The target is galactoside O-acetyltransferase.

Target sequence: MKLLQFVCLASYYGFARYLPVSYSKPFGKISKKIRYYLCKNIFAKTGHNANIERGAYFGKGTWVEIGKNSSIGVNSHIQNNTIIGDDVMMGTNTYMLDNTTHNFARTDITMIAQGKKKYADRSQVIIGNDVWIGRDVMILGSKIIADGSIIGARTLLTKNFPPYSIIGGNPSKLIRSRLEPKD

Starting minibinder sequence: MKYRIIFEFEGEKVDLETPAPYVFSFKFKGKNFFGVMRETKGELQIKEDIDGNIYLVDRIPLKNVKVIELPEN

Co-folded model of the target and the binder:
């Protein structure tokens, strides 16, 4: 990690993430700019007008890519390797849950005693362009959220869906395609 | 806006139309796949949706990629 990245990371988590939400007055706009420029020096790619909202968490963020006009929502938790395309609206409290599991096959000892799986897969979420993620969405493990997707509030995303899908529920289901006329 | 995406996959030509030029899907021999087009070179992230189990498959670079923006209807 470069020295500049480390300083910006410390400044982000120690200070900038606690600044007001971007839409707050009178300090929202400057708060957004401060978070943006710190994150531009942290992320692998940062598009024009990206909005890293108050409380956003991204670990080290060194592999994060975020496209133009996209957001990481208020208090949202993304992974260090998340890829976000252009024009993404991410709601408050989006949570990307890592694929971390305990061993549980044995029933003769506690799951705590069985410990965690040593070779758990790395999770990655990839979000396309023109995506709308509602508030309180939880994303399980690795997922591809294709261009034009809409994910309804409080969805537990358990599957991948085609582009331009409207997705909802727990577990997630295709509600309908945006490419089909509504009846 | 629509795009035509053309590439080689498993020795065959894939030629598809999609409104999704960055993160798209296609069917190939009865299975669903996802492509991720990064910059102009394209990159295939194969994700098999077998029995509702979904995980990220290793990246496979796309071969002979062409992306053509089609006229609006």
């Amino acid at each position: 990690m470069k020295l500049l990245q480390f300083v910006c990371l410390a400044s982000y988590y120690g200070f900038a993430r606690y600044l007001p939400v971007s839409y707050s007055k009178p300090f929202g706009k400057i708060s957004k700019k401060i978070r943006y420029y710190l994150c531009k020096n942290i992320f692998a790619k940062t598009g024009h007008n990206a909005n890293i909202e108050r409380g956003a968490y991204f670990g080290k963020g060194t592999w994060v890519e975020i496209g133009k006009n996209s957001s990481i929502g208020v208090n949202s938790h993304i992974q260090n390797n998340t890829i976000i395309g252009d024009d993404v609206m991410m709601g408050t409290n989006t949570y990307m849950l890592d694929n971390t599991t305990h061993n549980f096959a044995r029933t003769d000892i506690t799951m705590i005693a069985q410990g965690k799986k040593k070779y758990a897969d790395r999770s990655q979420v990839i979000i396309g362009n023109d995506v709308w993620i509602g508030r309180d969405v939880m994303i399980l493990g690795s997922k591809i959220i294709a261009d034009g997707s809409i994910i309804g509030a409080r969805t537990l995303l358990t599957k991948n869906f085609p582009p331009y899908s409207i997705i909802g529920g727990n577990p997630s289901k295709l509600i309908r395609s945006r490419l089909e006329p509504k009846d | 806006m629509k795009y035509r995406i053309i590439f080689e996959f498993e020795g065959e030509k894939v030629d598809l139309e999609t409104p999704a030029p960055y993160v798209f899907s296609f069917k190939f021999k009865g299975k669903n796949f996802f492509g991720v087009m990064r910059e102009t070179k394209g990159e295939l992230q194969i994700k098999e949706d077998i029995d509702g189990n979904i995980y990220l498959v290793d990246r496979i670079p796309l071969k002979n990629v062409k992306v053509i923006e089609l006229p609006e209807n």

All structures and binding outcomes here are computed predictions, and none comes from an experiment.

Trial 1 makes the mutation F34K. Binder F34, on strand 4, rests against target I144, N160 and F161. When F34K enters the starting design, our first template, predicted binding weakens. The variant has no reliable bound position, probably because a charged lysine suits this largely nonpolar patch poorly.

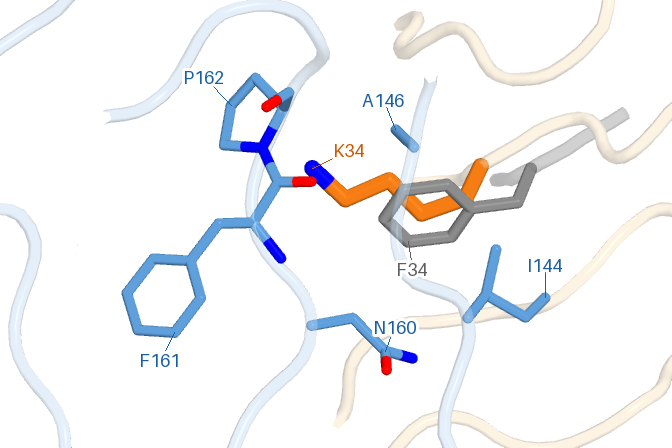
F34K is overlaid on the earlier pose near target I144, N160 and F161, with the old side chain gray, the new one orange and target residues blue. The close-ups each come from a single predicted structure, whose polar contacts are dashed; the text counts only contacts that most of the models share.

Trial 2, F34D+L56N, changes the same phenylalanine along with binder L56, a strand 6 residue without lasting target contact. Carrying both, the binder forms a weaker predicted interaction than the template and cannot be placed with confidence. Losing the ring is a plausible cause, though L56N may contribute.

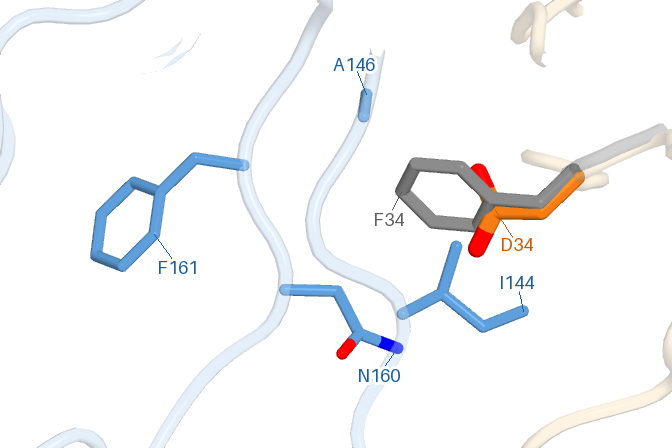
F34D is overlaid on the earlier pose beside target I144, N160 and F161.

Trial 3, F34E, puts glutamate in place of the ring that meets target I144, N160 and F161. The predicted outcome is a loss of affinity, again with no dependable pose. Since either charge does harm, the likely problem is replacing a hydrophobic group with one that prefers water.

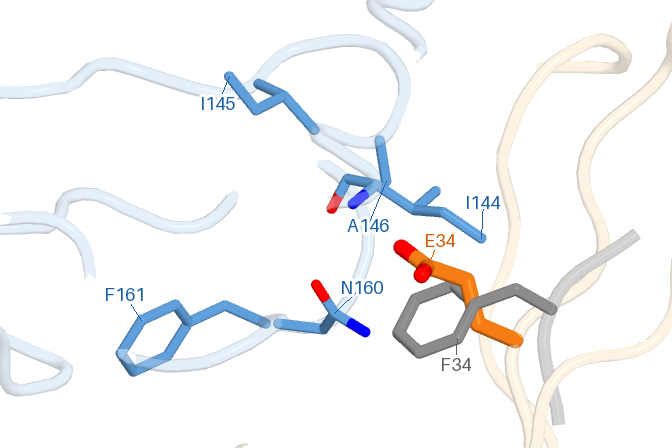
F34E is superimposed on the earlier pose near target I144, A146 and F161.

Trial 4, Q45K, alters a binder glutamine on strand 5 that has no steady partner on the target. Think of it as neutral for predicted binding. The lysine finds no partner either, although binder R38 now touches target I83. The template stays.

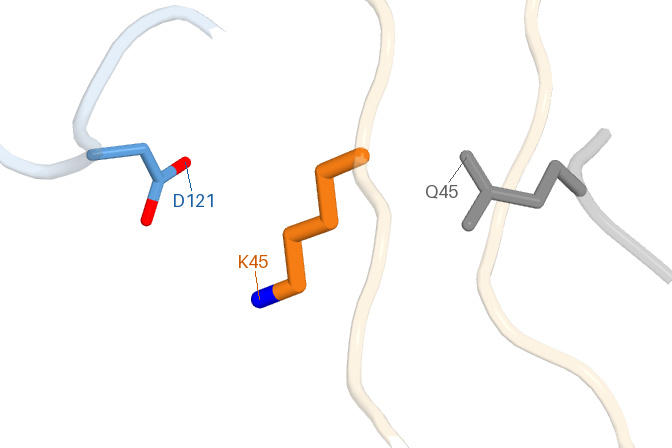
Q45K appears near target D121, with the old binder laid onto the new pose.

Trial 5, K47L, changes another strand 5 residue lacking steady target contact. With leucine in the template, modelled binding weakens. No trustworthy pose emerges, and the contacts do not explain the loss.

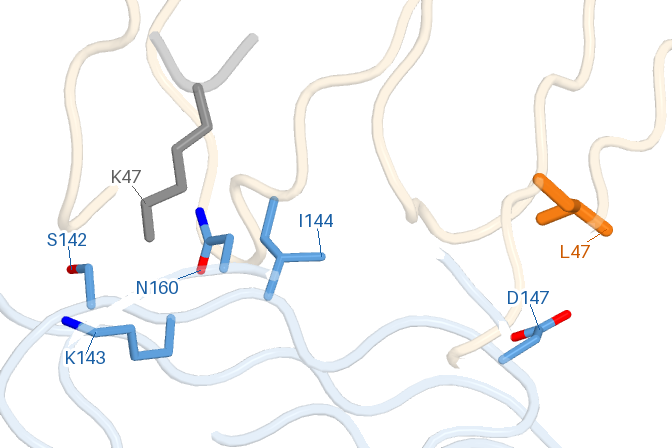
K47L is overlaid on the earlier pose near target S142, K143 and I144.

Trial 6 combines two loop mutations, Y22F+T40E. Binder Y22 lies against target G85, G128 and N129 and hydrogen-bonds through its backbone to D147, while binder T40 has no regular contact. Carrying the pair, the binder forms a far stronger predicted interaction and becomes the new template.

F22 keeps the tyrosine's contacts, and E40 forms a salt bridge with target K45, despite lying near the like-charged target E65. Elsewhere, binder K47 reaches target I126 and binder D49 hydrogen-bonds to target N160, while binder P19 loses its backbone bond to target Y164. The salt bridge is an attractive explanation, but this trial cannot separate the mutations.

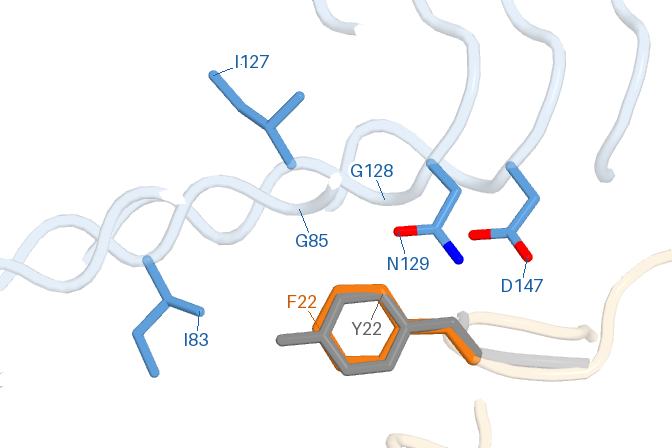
Y22F is shown among target G85, G128, N129 and D147.

Trial 7 is A20L+F34T. Binder A20, in a loop, touches target D147 and P163, and binder F34 covers target I144, N160 and F161. The prediction is a large loss of affinity, with no reliable placement. Leucine may crowd its site, or threonine may be too small and polar to replace the ring.

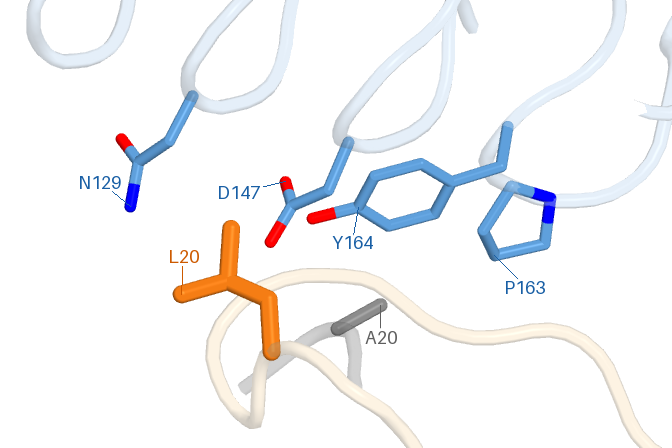
A20L is overlaid on the earlier pose near target D147, P163 and Y164.

Trial 8, E69K, reverses a charge on binder strand 7, at a residue with no persistent target contact. Regard it as neutral for computed binding. The lysine also stays clear of the target, which probably explains the indifference, and it is not kept.

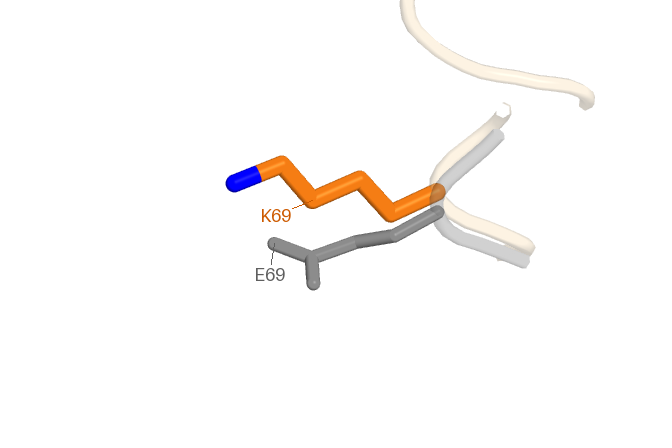
E69K is shown with no target residue close enough to draw.

Trial 9, K47Y, replaces the strand 5 lysine, which in this template leans on target I126 and I144. When tyrosine is introduced, predicted binding improves, and K47Y joins Y22F+T40E in the template.

Y47 meets the same isoleucines, and its broad ring probably covers them better than a flexible, charged chain does. Nearby, binder N53 gains a hydrogen bond to target K143. Binder I54 leaves target N160 and settles against target S142 with a backbone-to-backbone hydrogen bond. These adjustments may also help.

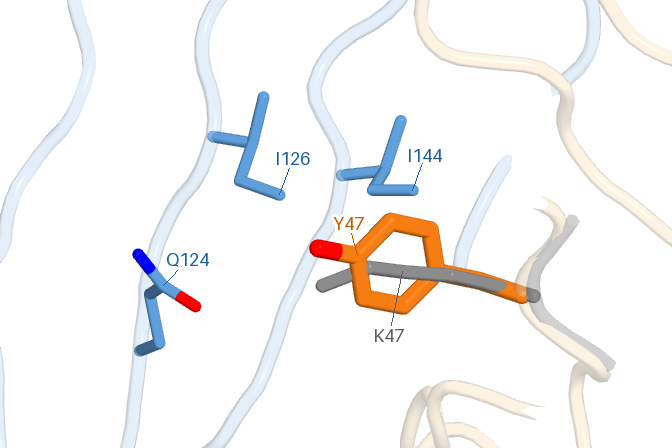
K47Y is shown beside target Q124, I126 and I144.

Trial 10, D49F, replaces a strand 5 aspartate that touches and hydrogen-bonds to target N160. With this mutation, the binder's modelled interaction is far weaker than the template's. F49 contacts target I144, A146, N160 and F161, but the binder sits differently. The ring cannot make the aspartate's hydrogen bond and may compete for the patch that binder F34 uses.

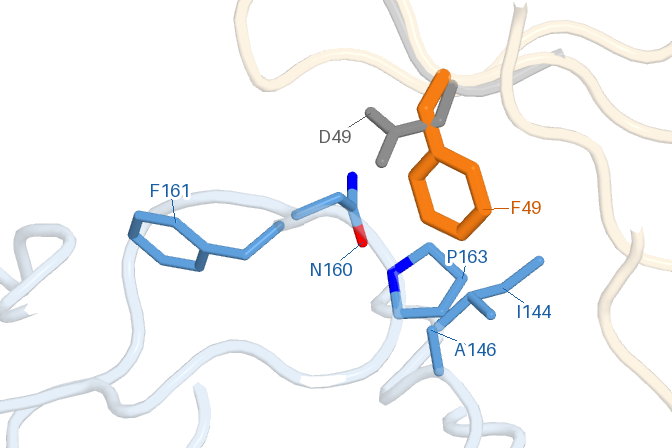
D49F appears with target I144, A146, N160 and F161, the old binder laid onto the new pose.

Trial 11, P21H, changes a binder loop proline that only grazes target D147. The predicted outcome is essentially no change in affinity. H21 makes a backbone hydrogen bond to that aspartate, apparently with little net benefit, and the template keeps proline.

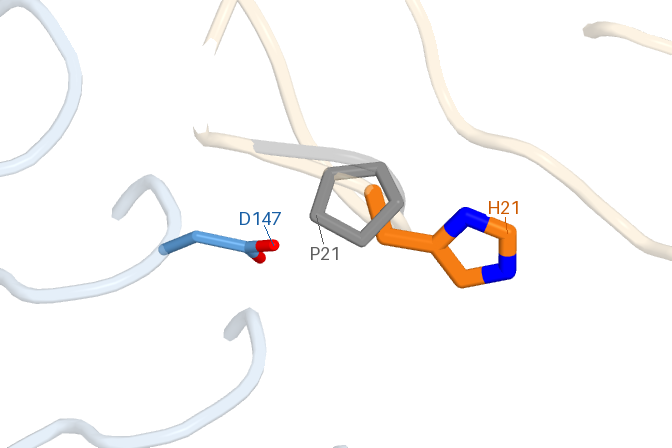
P21H is shown next to target D147.

Trial 12 is F22Y+S25A. Binder F22 rests on target G85, G128 and N129, while binder S25, on strand 3, just brushes target P162 and P163. Think of the pair as neutral for predicted binding. Y22 loses contact with G85 but keeps the rest, including the backbone bond to target D147, and A25 remains peripheral. Neither is carried forward.

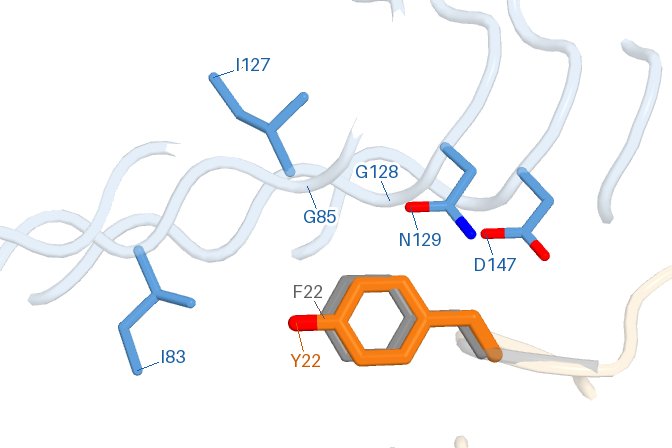
F22Y is shown near target G85, G128, N129 and D147.

Trial 13 is F34W+I54Y. Binder F34 contacts target I144, N160 and F161. Binder I54, on strand 6, lies along target S142, K143 and I144, pairing backbones with S142. When both mutations enter the template, predicted binding falls sharply.

W34 adds contact with target A146. Y54 reaches target I126 and bonds to the backbone of target Q124, but loses the S142 pairing. Binder V23 also loses its backbone pairing with target D147, and binder Y47 and D49 lose packing against target I144 and N160, respectively. The bulkier rings may pry the interface out of register, though neither can be blamed alone.

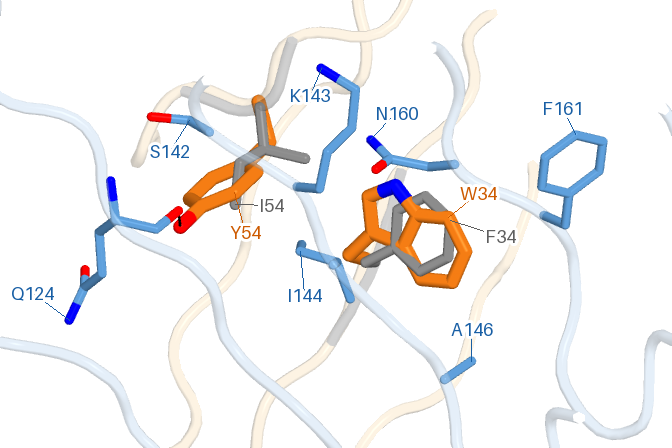
F34W+I54Y is shown with target Q124, S142, I144, N160 and F161.

Trial 14, V23A+I54Y, alters the same isoleucine together with binder V23 on strand 3, which touches target G128 and A146 and pairs backbones with D147. Carrying these, the binder has a weaker computed interaction than the template.

A23 keeps its backbone bonds but no longer reaches G128. Y54 again trades the target S142 pairing for a bond to Q124, and binder G52 loses its backbone bond to target N160. The recurring trade casts suspicion on I54Y, although the smaller alanine may also cost something.

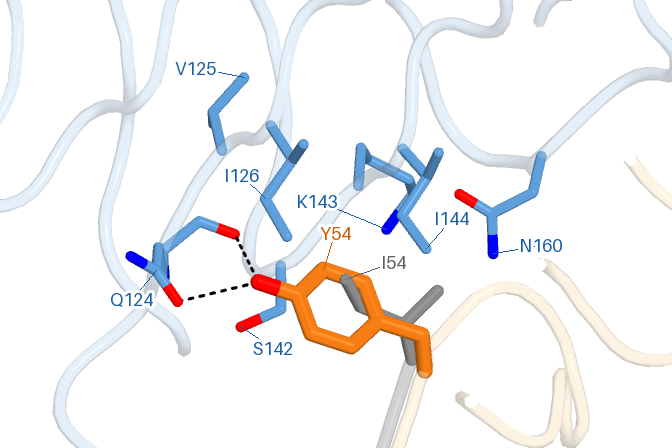
I54Y is shown among target Q124, S142, K143 and I144.

Trial 15 makes F22Y alone, adding a hydroxyl to the ring over target G85, G128 and N129. Predicted affinity is about the same, as are the contacts, so the template stays. The hydroxyl seems unimportant, which suggests that T40E supplied most of the gain in trial 6.

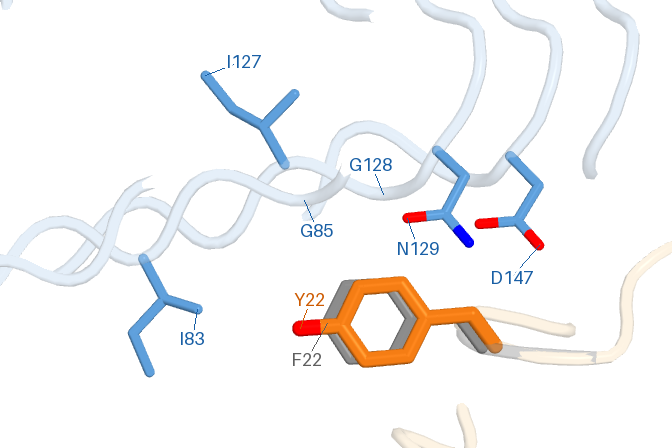
F22Y appears beside target G85, G128, N129 and D147.

Trial 16, F22Q+R38Y, replaces that ring and binder R38, a strand 4 arginine salt-bridged to target E65. Consider the pair a downgrade to predicted binding. Q22 retains target N129 and the backbone bond to D147 but loses G85 and G128. Y38 touches and hydrogen-bonds to E65 without offering an opposite charge. Reduced packing, the lost salt bridge or both could be responsible.

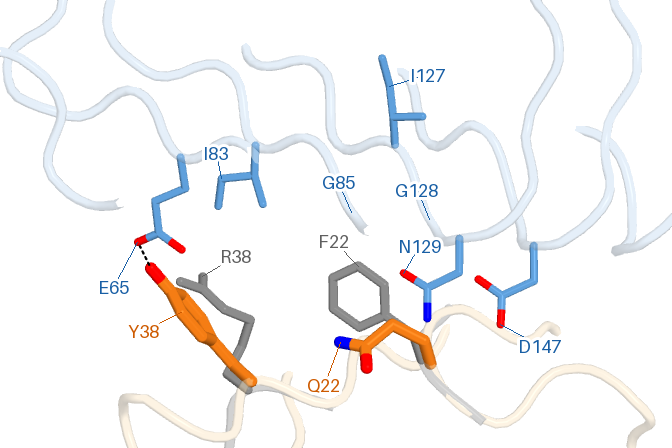
F22Q+R38Y is shown with target E65, G85, G128, N129 and D147.

Trial 17, G52D, changes a binder loop glycine whose backbone hydrogen-bonds to target K143 and N160. When aspartate is introduced, modelled binding is essentially unchanged. D52 preserves those bonds and also touches target K159, so the backbone probably does the useful work here. The template keeps glycine.

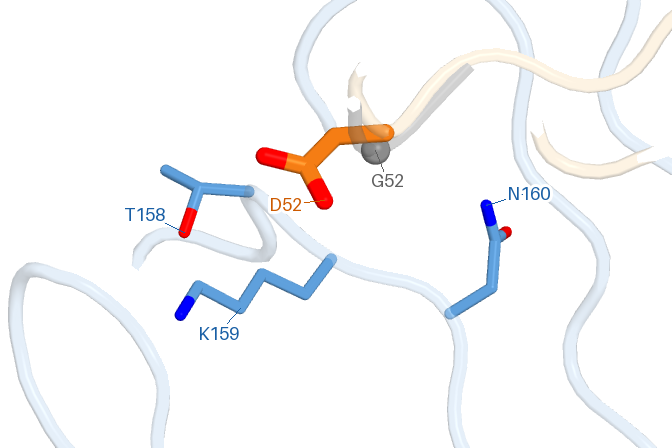
G52D is shown near target T158, K159 and N160.

Trial 18, D49K+G52R, changes that glycine along with binder D49, another hydrogen-bond partner of target N160. Carrying both, the binder forms a far weaker predicted interaction, and its position becomes uncertain. Loss of the aspartate's bond would fit both this result and D49F. Repulsion from target K143 and K159 may add to it, but the two mutations' effects cannot be separated.

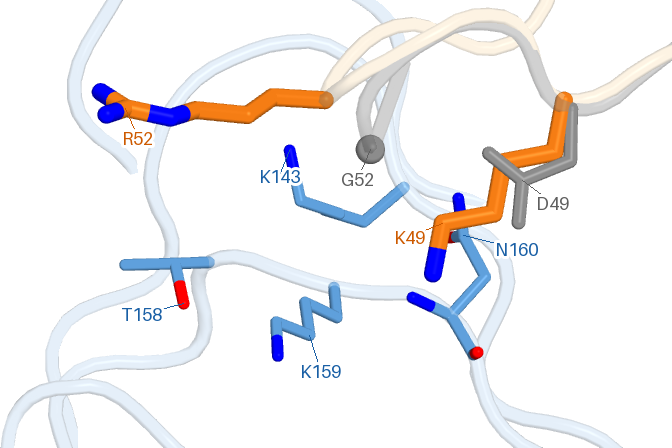
D49K+G52R is overlaid on the earlier pose near target K143, K159 and N160.

The best design overall is the one from trial 9, carrying Y22F+T40E+K47Y. It is predicted to bind far better than the starting design, and its interface is modelled with confidence.

Final sequence: MKYRIIFEFEGEKVDLETPAPFVFSFKFKGKNFFGVMREEKGELQIYEDIDGNIYLVDRIPLKNVKVIELPEN

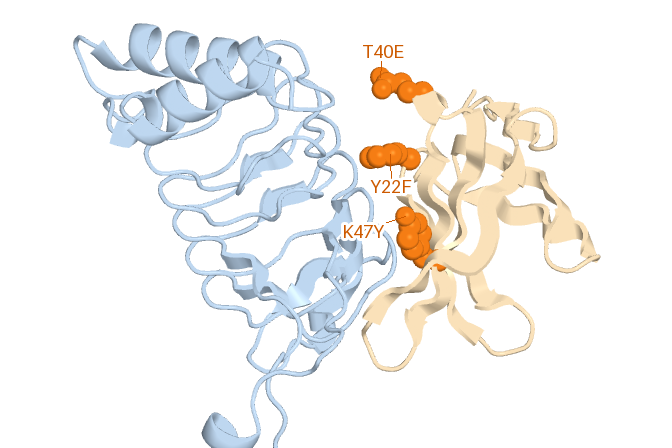
The whole final complex shows the target in pale blue and the binder in pale orange, with the Y22F+T40E+K47Y side chains as orange spheres.

The predictions favor a binder that covers the target's hydrophobic residues with well-fitted rings: phenylalanine at 34 against target I144 and F161, and tyrosine at 47 over target I126 and I144, with binder V36 also touching I126. At binder position 22, phenylalanine and tyrosine serve about equally over target G85 and G128.

Around these, they favor matched polar partners: binder E40 with target K45, binder D49 with target N160 and, less certainly, binder R38 with target E65. Compact hydrophobic residues at binder positions 23 and 54 go with backbone pairing to target D147 and S142.

They argue against a charge at binder position 34, leucine at 47 and phenylalanine at 49. On the evidence of combined mutations only, also be wary of extra bulk at 20, 34 and 54, loss of the ring at 22, and positive charges at 49 and 52.